Designing a minibinder against the thioesterase PaaI

How can a small protein grip a surface that mixes exposed backbone, oily side chains and charged groups? Polar atoms must shed water to meet a partner, while nonpolar ones need a close fit. This site on the bacterial acyl-coenzyme A thioesterase PaaI, where a strand edge lies beside helices, poses both problems.

The target sequence is: MDVLKGHALFNNDQVMQEIGADLVEFKEQYAKVQLLIEKRHTQGYGTCHGGTIFALADGAFAVACNTGEYPAVGQHCTISYLKPGKIGDTLTATAIFKAPSGRSEIYDISVTNQNGEIIAEFRGVSRMVIPKK

The starting 75-residue binder is: QEEQVYEIKFEVINKKGEIAERGLLLVIKNNRLSVSKYAPVEKTSKDKELEELASKIAEKLAEAIKKAYEEAKAQ

Here is the predicted structure of the unmutated complex.
């Protein structure tokens, strides 16, 4: 089952484990990852670190793009931070497939809080690693 | 403590024989349980109500499993 590769990738992701993120749901070209924001995730002004938000979005992206036949790696990622994450927030990164181009795929990852507010928008471009014949 | 991985799979089948399948992956490691819901690619249905019901069942089951695990651990 190719979708199970994405789960294994998440389960072995030491960054996801260290921040305490949970893979809540996944299917072909889709993943939902959640993180409860605690003090250890905060940056110097007391809000959730932008790098933590990036990692959360990247974790969902990695699962979603690794549900197919071939493994995939991130090639290009951009993020826009729209609202701060706060201690006590549950942030949810939801990765959805947008478009293919040969061995590359485009995904959008929306990061929302428990109230449905958009915290960040992330676009990932993945590239499949296809074995030689 | 070693990692333990379990899978629970179920199907919801309507009278037309259409199938919505869901799976839950349970990972137990370091006295913690994580539960991940998934839908296999090859077992999807055009019946939207069937798919929604399967998703609701998976959600409720995941919640129940997490609750049962924490209760057993706390004894």
């Amino acid at each position: 089952m190719d979708v199970l590769k994405g789960h294994a990738l998440f389960n072995n992701d030491q960054v996801m484990q260290e921040i305490g993120a949970d893979l809540v749901e996944f299917k072909e070209q889709y993943a939902k990852v959640q993180l409860l924001i605690e003090k250890r995730h905060t940056q110097g002004y007391g809000t959730c670190h932008g790098g933590t938000i990036f990692a959360l979005a990247d974790g969902a992206f990695a699962v979603a793009c690794n549900t197919g036949e071939y493994p995939a790696v991130g090639q290009h990622c951009t993020i826009s931070y729209l609202k701060p994450g706060k201690i006590g927030d549950t942030l949810t990164a939801t990765a959805i497939f947008k478009a293919p181009s040969g061995r590359s795929e485009i995904y959008d990852i929306s990061v929302t809080n428990q109230n449905g507010e958009i915290i960040a928008e992330f676009r990932g471009v993945s590239r499949m690693v296809i074995p030689k014949k | 403590q070693e990692e333990q991985v379990y899978e629970i799979k179920f199907e919801v089948i309507n009278k037309k024989g259409e199938i919505a399948e869901r799976g839950l992956l349970l990972v137990i490691k370091n006295n913690r349980l994580s539960v991940s819901k998934y839908a296999p690619v090859e077992k999807t249905s055009k019946d939207k109500e069937l798919e929604e019901l399967a998703s609701k069942i998976a959600e409720k089951l995941a919640e129940a499993i997490k609750k049962a695990y924490e209760e057993a651990k706390a004894q």

All structures and binding outcomes here are computed, and only experiments could confirm them.

At the start, the binder's third strand pairs with the backbone of target V24 and F26, while its second strand faces target L4, H7 and N11. Each design modifies the best one so far, called the reference. Target residues are always identified as such, and all others belong to the binder.

1. What does K37R do? In the third strand, K37 forms backbone hydrogen bonds with target V24 and F26 and rests against target E25. Result: Computed binding goes up. Arginine keeps those contacts and adds a salt bridge to target E25, probably because its longer, broader side chain meets the carboxylate more readily. This design becomes the reference.

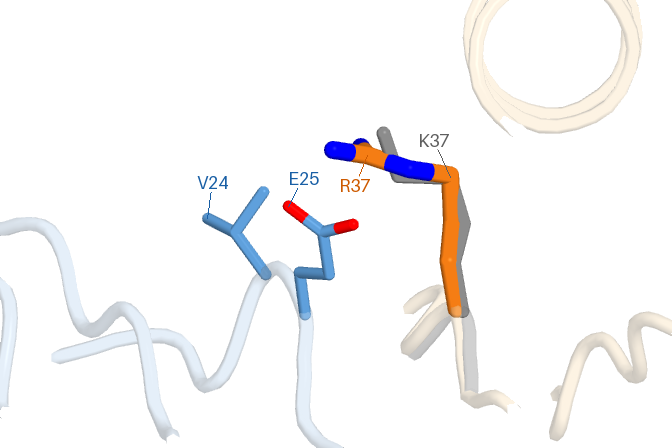
K37R is shown with target V24 and E25, with the old side chain gray, the new one orange and target residues blue. Each close-up shows one of several predicted models, with close polar atoms joined by dashes; the text follows the consensus of the predictions, so the two can differ.

2. How do V27L, V35L and A39N fare together? V27 grazes target H7 and N11, V35 grazes target L23 and V24, and A39 pairs with the backbone of target F26. Result: The design underperforms in silico. L27 settles against target N11 and N39 against target K27, but the backbone bond at 39 disappears and V41 leaves target E28. Frayed strand pairing may be the cost, though no single substitution can be blamed.

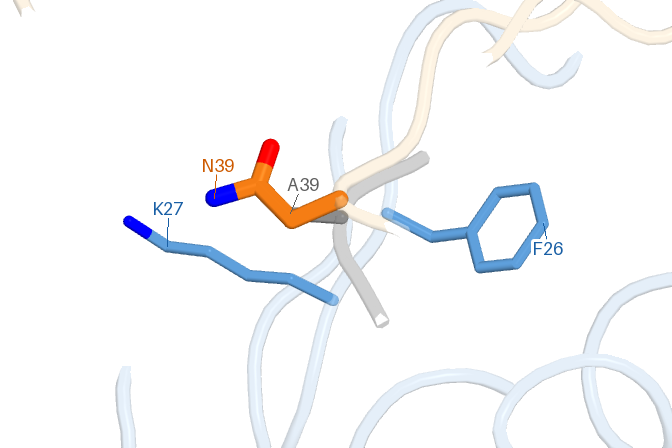
A39N is shown with target F26 and K27.

3. What follows from S36V, A39F and P40G? S36 hydrogen-bonds to the backbone of target L23 and nestles against target L23 and F26. A39 pairs with target F26, and loop residue P40 brushes target V3. Result: Computed binding goes down sharply. F39 gains contact with target E25 and K27, but V36 lacks serine's hydrogen bond, G40 has no lasting contact and V41 leaves target E28. Crowding at 36 or a looser loop could each contribute.

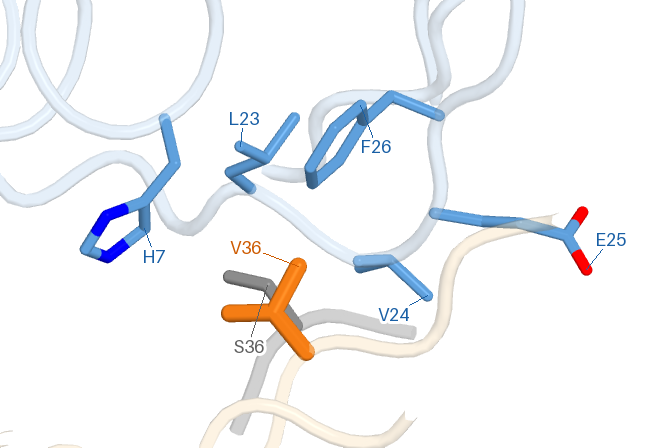
S36V is shown among target H7, L23, V24, E25 and F26.

4. What happens with R32Q, V41Y and E42W? R32 forms a salt bridge with target D22. In the loop, V41 touches target M1 and E28, and E42 skims target M1. Result: The combination is computed to be unfavorable. Neither Q32 nor W42 holds a contact, and Y41 keeps only target M1. The aromatic rings seem to offer nothing that offsets the lost charge pair.

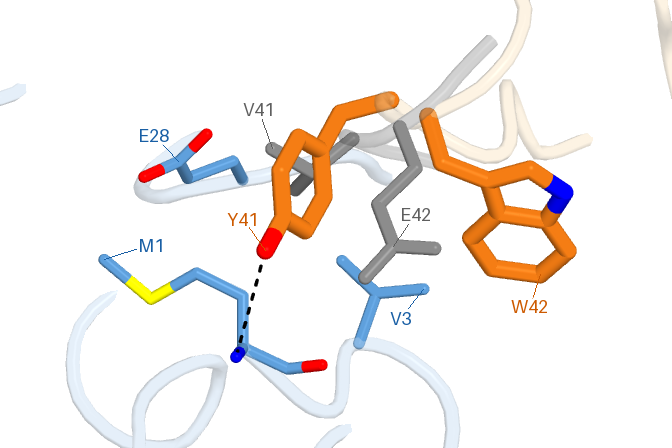
V41Y and E42W are shown with target M1, V3 and E28.

5. What is the effect of Y38R alone? Y38 projects from the third strand onto target V3, L4 and F26. Result: The substitution is predicted to weaken binding greatly. The binder can no longer be placed reliably, so there are no new contacts to interpret. A charged group probably suits this nonpolar patch much less than an aromatic ring does.

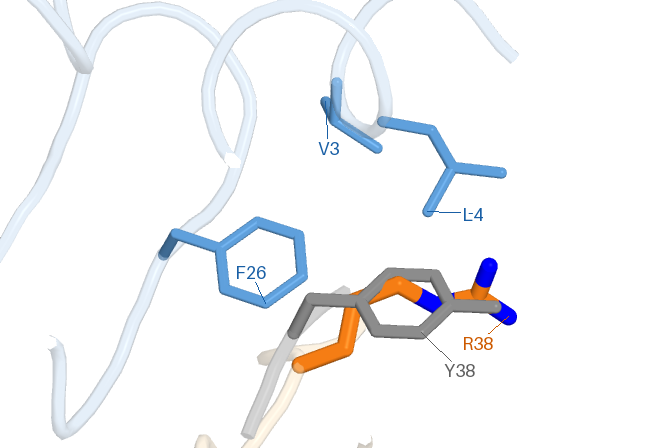
Y38R is shown with target V3, L4 and F26.

6. And Y38I, which offers an aliphatic side chain to the same target V3, L4 and F26? Result: Computed binding goes down. Of that patch, isoleucine reaches only target F26. The binder shifts, with A39 meeting target E25 and V41 leaving target E28. Being hydrophobic appears insufficient without the ring's reach and breadth.

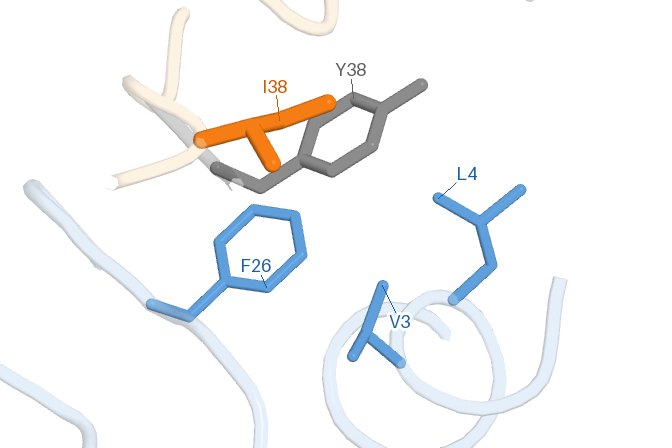
Y38I is shown with target V3, L4 and F26.

7. What comes of L25T, S36A and P40L? L25, in the second strand, lies against target H7 and F26. S36 bonds to the backbone of target L23, and P40 brushes target V3. Result: Computed binding is essentially unchanged, and the reference stays. T25 keeps only target H7, while A36 retains its packing without the hydrogen bond. L40 takes over target V3 from Y38, and S34 gains a hydrogen bond to target D22, so gains may balance losses.

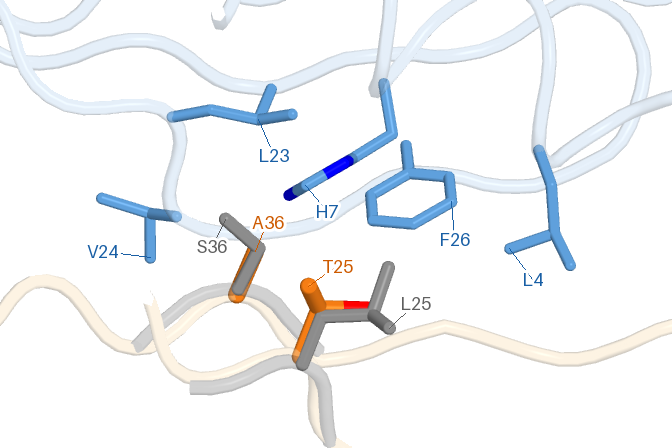
S36A and L25T are shown among target L4, H7, L23, V24 and F26.

8. How does the binder respond to E3H, V35W and R37M? Loop residue E3 hydrogen-bonds to target N11, V35 grazes target L23 and V24, and R37 bridges to target E25. Result: This set is predicted to weaken binding. W35 rests on target V24 and M37 preserves the strand pairing, but the salt bridge is gone and H3 only skims target N11. The polar losses plausibly outweigh the added packing.

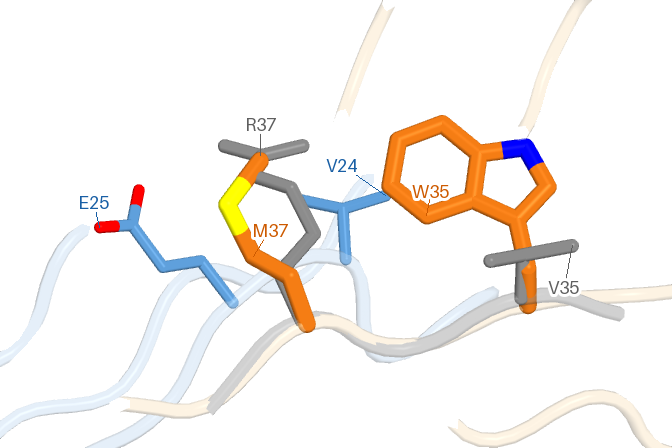
R37M and V35W are shown with target V24 and E25.

9. What does R37L do by itself? The arginine pairs with the target strand and lies along target E25, forming a salt bridge to it. Result: Leucine underperforms arginine in silico. The backbone bonds survive, but contact with target E25 vanishes and Y38 loses target V3. This suggests that the side chain at 37 contributes beyond the strand pairing.

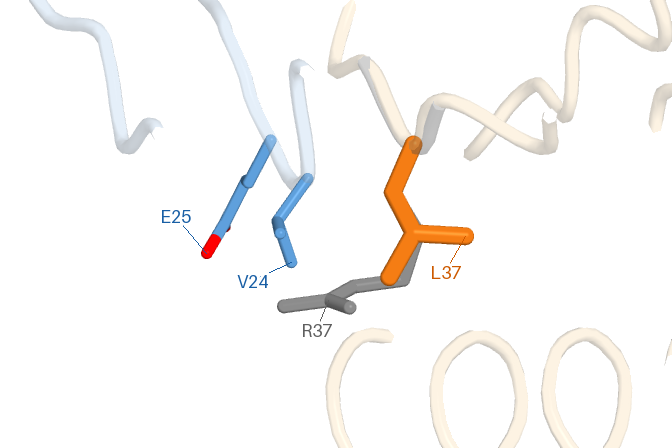
R37L is shown with target V24 and E25.

10. What about K29R, at a second-strand position where lysine has no stable contact with the target? Result: The substitution is computed to be favorable and is carried forward. R29 hydrogen-bonds to the backbone and side chain of target N11, and also to target Q17. Its guanidinium group can donate in several directions, which likely suits this cluster of carbonyl oxygens.

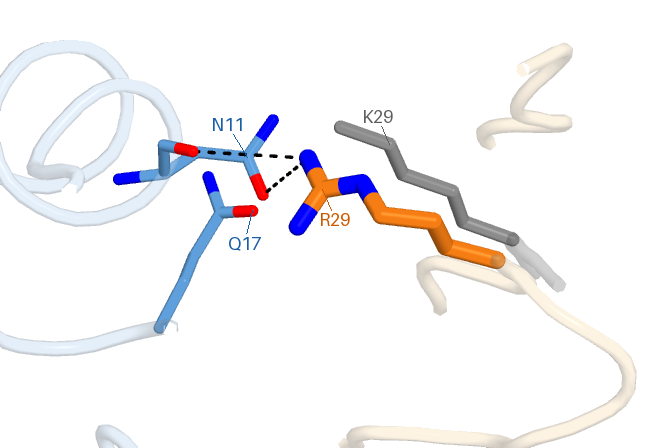
K29R is shown with target N11 and Q17.

11. How does V41N compare, given that the loop valine sits against target M1 and E28? Result: Computed binding holds about level, so valine stays. N41 rests on target M1 and hydrogen-bonds to its backbone, but gives up target E28, while R29 loses its bond to target Q17. The exchange looks roughly even.

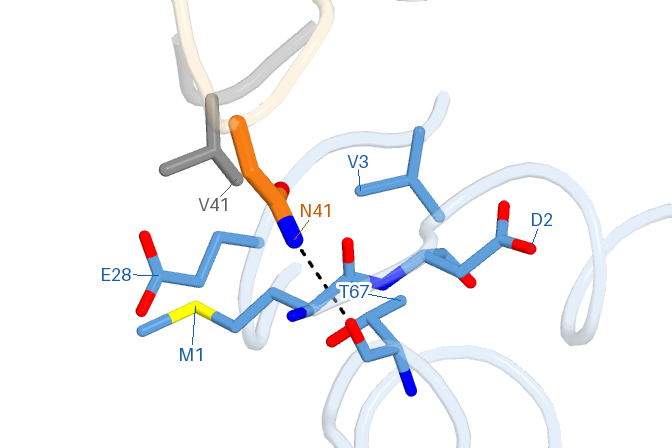
V41N is shown with target M1, D2, V3, E28 and T67.

12. What do V5I, A39V and V41A do together? V5, in the first strand, has no regular contact, A39 pairs with target F26, and V41 touches target M1 and E28. Result: The design outperforms the reference in silico and replaces it. V39 keeps the backbone bond and adds packing against target K27, while I5 grazes target N11. A41 loses the loop contacts, and R29 lets go of target Q17. Valine's preference for strands may help at 39, but its share is not isolated.

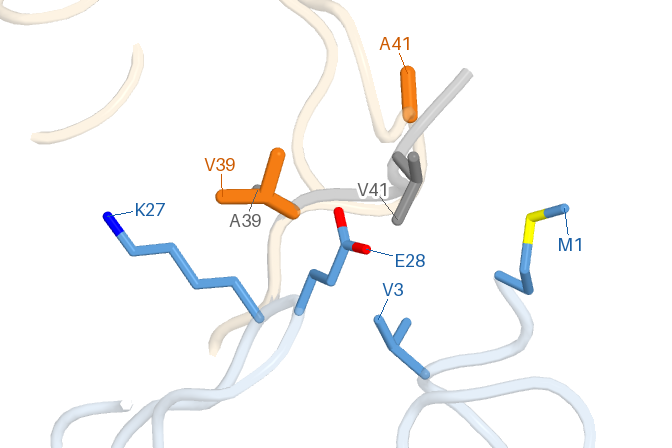
A39V and V41A are shown with target M1, V3, K27 and E28.

13. Where do R37F, V39Q and E42K lead? R37 bridges to target E25, V39 contacts target F26 and K27, and E42 has no steady partner. Result: Predicted binding is about the same, and the reference stands. F37 lies across target V24 and E25, Q39 preserves valine's contacts, and K42 stays free. Broader packing by the ring may compensate for the missing salt bridge, although the accompanying substitutions could also matter.

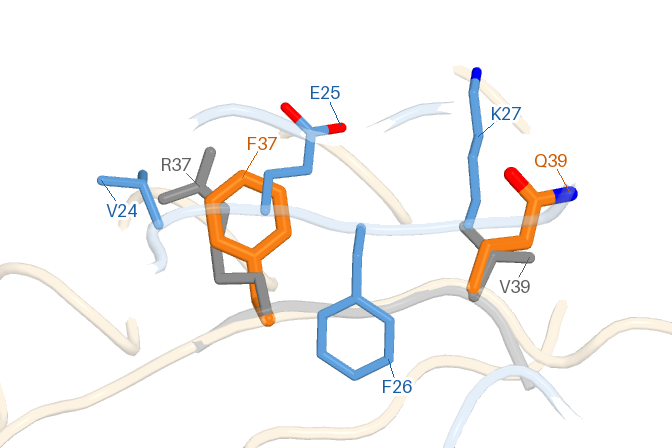
R37F and V39Q are shown with target V24, E25, F26 and K27.

14. What is the outcome of R29K, R32T and V39F? R29 hydrogen-bonds to target N11, R32 bridges to target D22, and V39 pairs with target F26 while touching target K27. Result: Computed binding goes down. K29 merely brushes target Q17, T32 has no partner, and Y38 loses target V3. F39 leans on target E25 and K27 without the backbone bond. Any of these lost interactions could account for the decline.

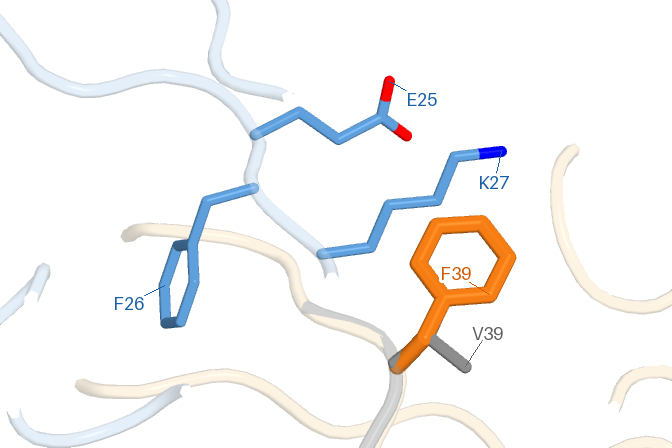
V39F is shown with target E25, F26 and K27.

15. How do L25V, E42G and E49K fare? L25 touches target H7 and F26, whereas neither E42 in the loop nor E49 in the helix engages the target. Result: Together they are predicted to strengthen binding, and all are kept. V25 retains only target H7, G42 grazes target E28, A41 now rests against that same residue, and K49 stays free. Glycine may let the loop settle, or reduced negative charge may suit the acidic target strand, but the contacts give no clear explanation.

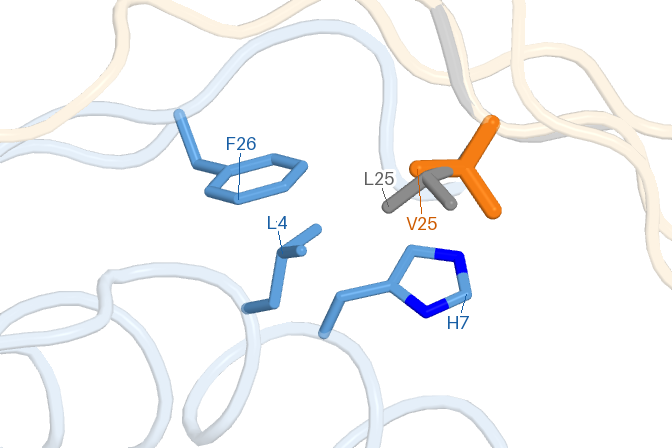
L25V is shown with target L4, H7 and F26.

16. What happens with E3K, S36D and A41K? E3 bonds to target N11, S36 sits against target F26 and bonds to the backbone of target L23, and A41 touches target M1 and E28. Result: The design is computed to be highly unfavorable. No dependable bound arrangement emerges. Burying aspartate beside nonpolar groups is a plausible cause, though either lysine could share responsibility.

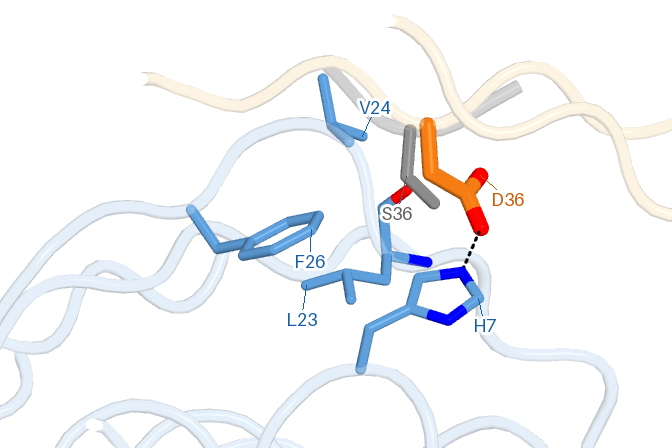
S36D is shown among target H7, L23, V24 and F26.

17. What does Y38E do where tyrosine covers target V3, L4 and F26? Result: Computed binding goes down steeply. Glutamate touches the same residues, and V25 even gains target F26, so contacts alone do not explain the drop. The likely penalty is stripping water from a carboxylate on a patch that offers it no compensating partner.

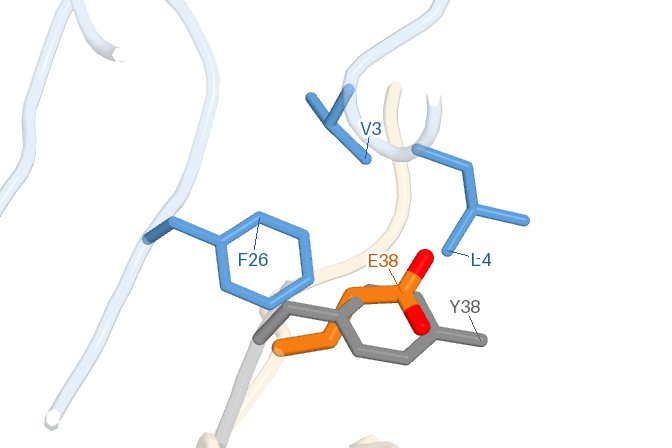
Y38E is shown with target V3, L4 and F26.

18. What follows from E2N, K9V and V27T? E2 and K9 make no lasting target contact, while V27 rests against target N11. Result: The design underperforms in silico. N2 and V9 remain unengaged. T27 hydrogen-bonds to target N11, but E3 and R29 lose their bonds to that side chain, and R29 picks up target Q17. The new hydroxyl may disrupt an existing network by competing for its amide.

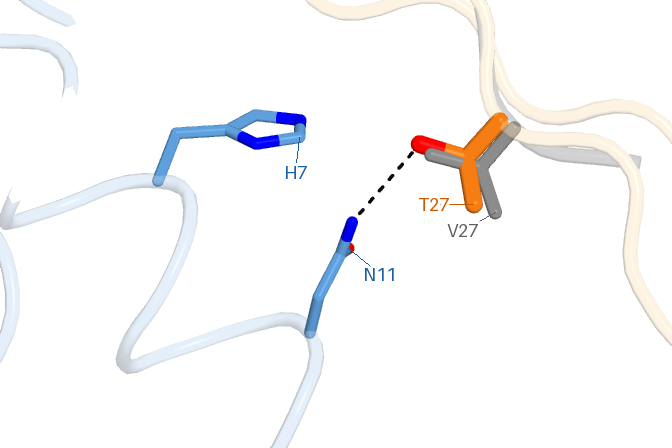
V27T is shown with target H7 and N11.

19. What do R37K, V39A and A41V, all returns to starting residues, do now? R37 bridges to target E25, V39 leans on target K27, and A41 touches target M1 and E28. Result: The reversions are predicted to weaken binding. Strand pairing and loop contacts persist, but the salt bridge and the packing on target K27 are lost. Those losses are the likely cause, consistent with designs 1 and 12.

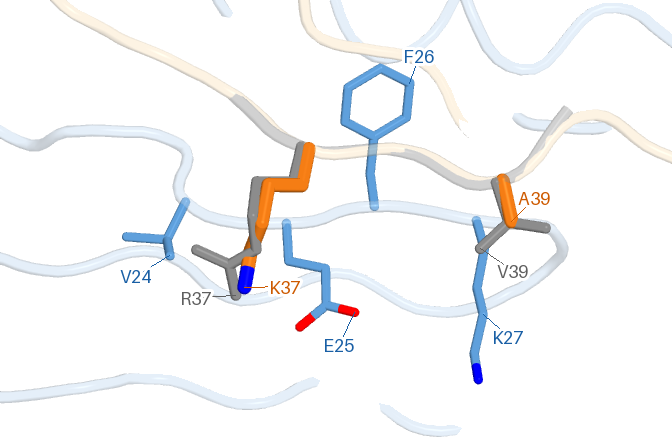
R37K and V39A are shown with target V24, E25, F26 and K27.

The best overall is design 15, which far outperforms the start in silico. It carries V5I, L25V, K29R, K37R, A39V, V41A, E42G and E49K, and its interface is predicted with confidence.

Its sequence is: QEEQIYEIKFEVINKKGEIAERGLVLVIRNNRLSVSRYVPAGKTSKDKKLEELASKIAEKLAEAIKKAYEEAKAQ

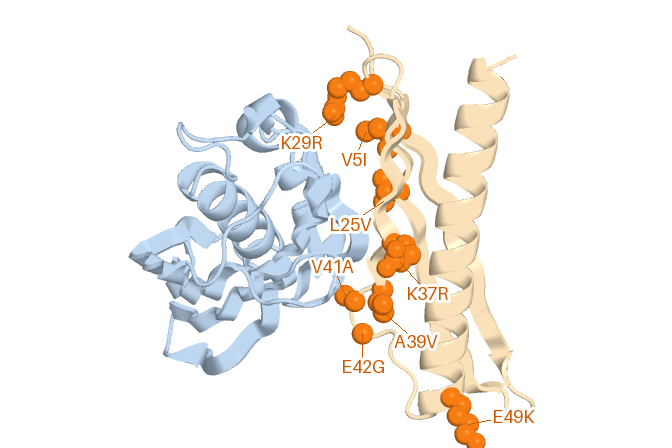
The final complex is shown with the target pale blue, the binder pale orange and side chains that differ from the start as orange spheres.

For this target, the predictions favor a binder strand that pairs with target V24 and F26 through positions 37 and 39, with tyrosine at 38 covering target V3, L4 and F26. Single substitutions support arginine at 37, facing target E25, and at 29, facing target N11, although phenylalanine at 37 is tolerated in one combination. Grouped substitutions point more tentatively to a small neutral residue at 36, valine or glutamine at 39, arginine at 32 opposite target D22, and E3 and V27 around target N11. Positions 25 and 41 appear more permissive.

The predictions argue most strongly against a charge of either sign at 38, and also disfavor isoleucine there. With less certainty, they discourage branched or charged residues at 36, phenylalanine or asparagine at 39, and new polar groups that displace existing hydrogen bonds.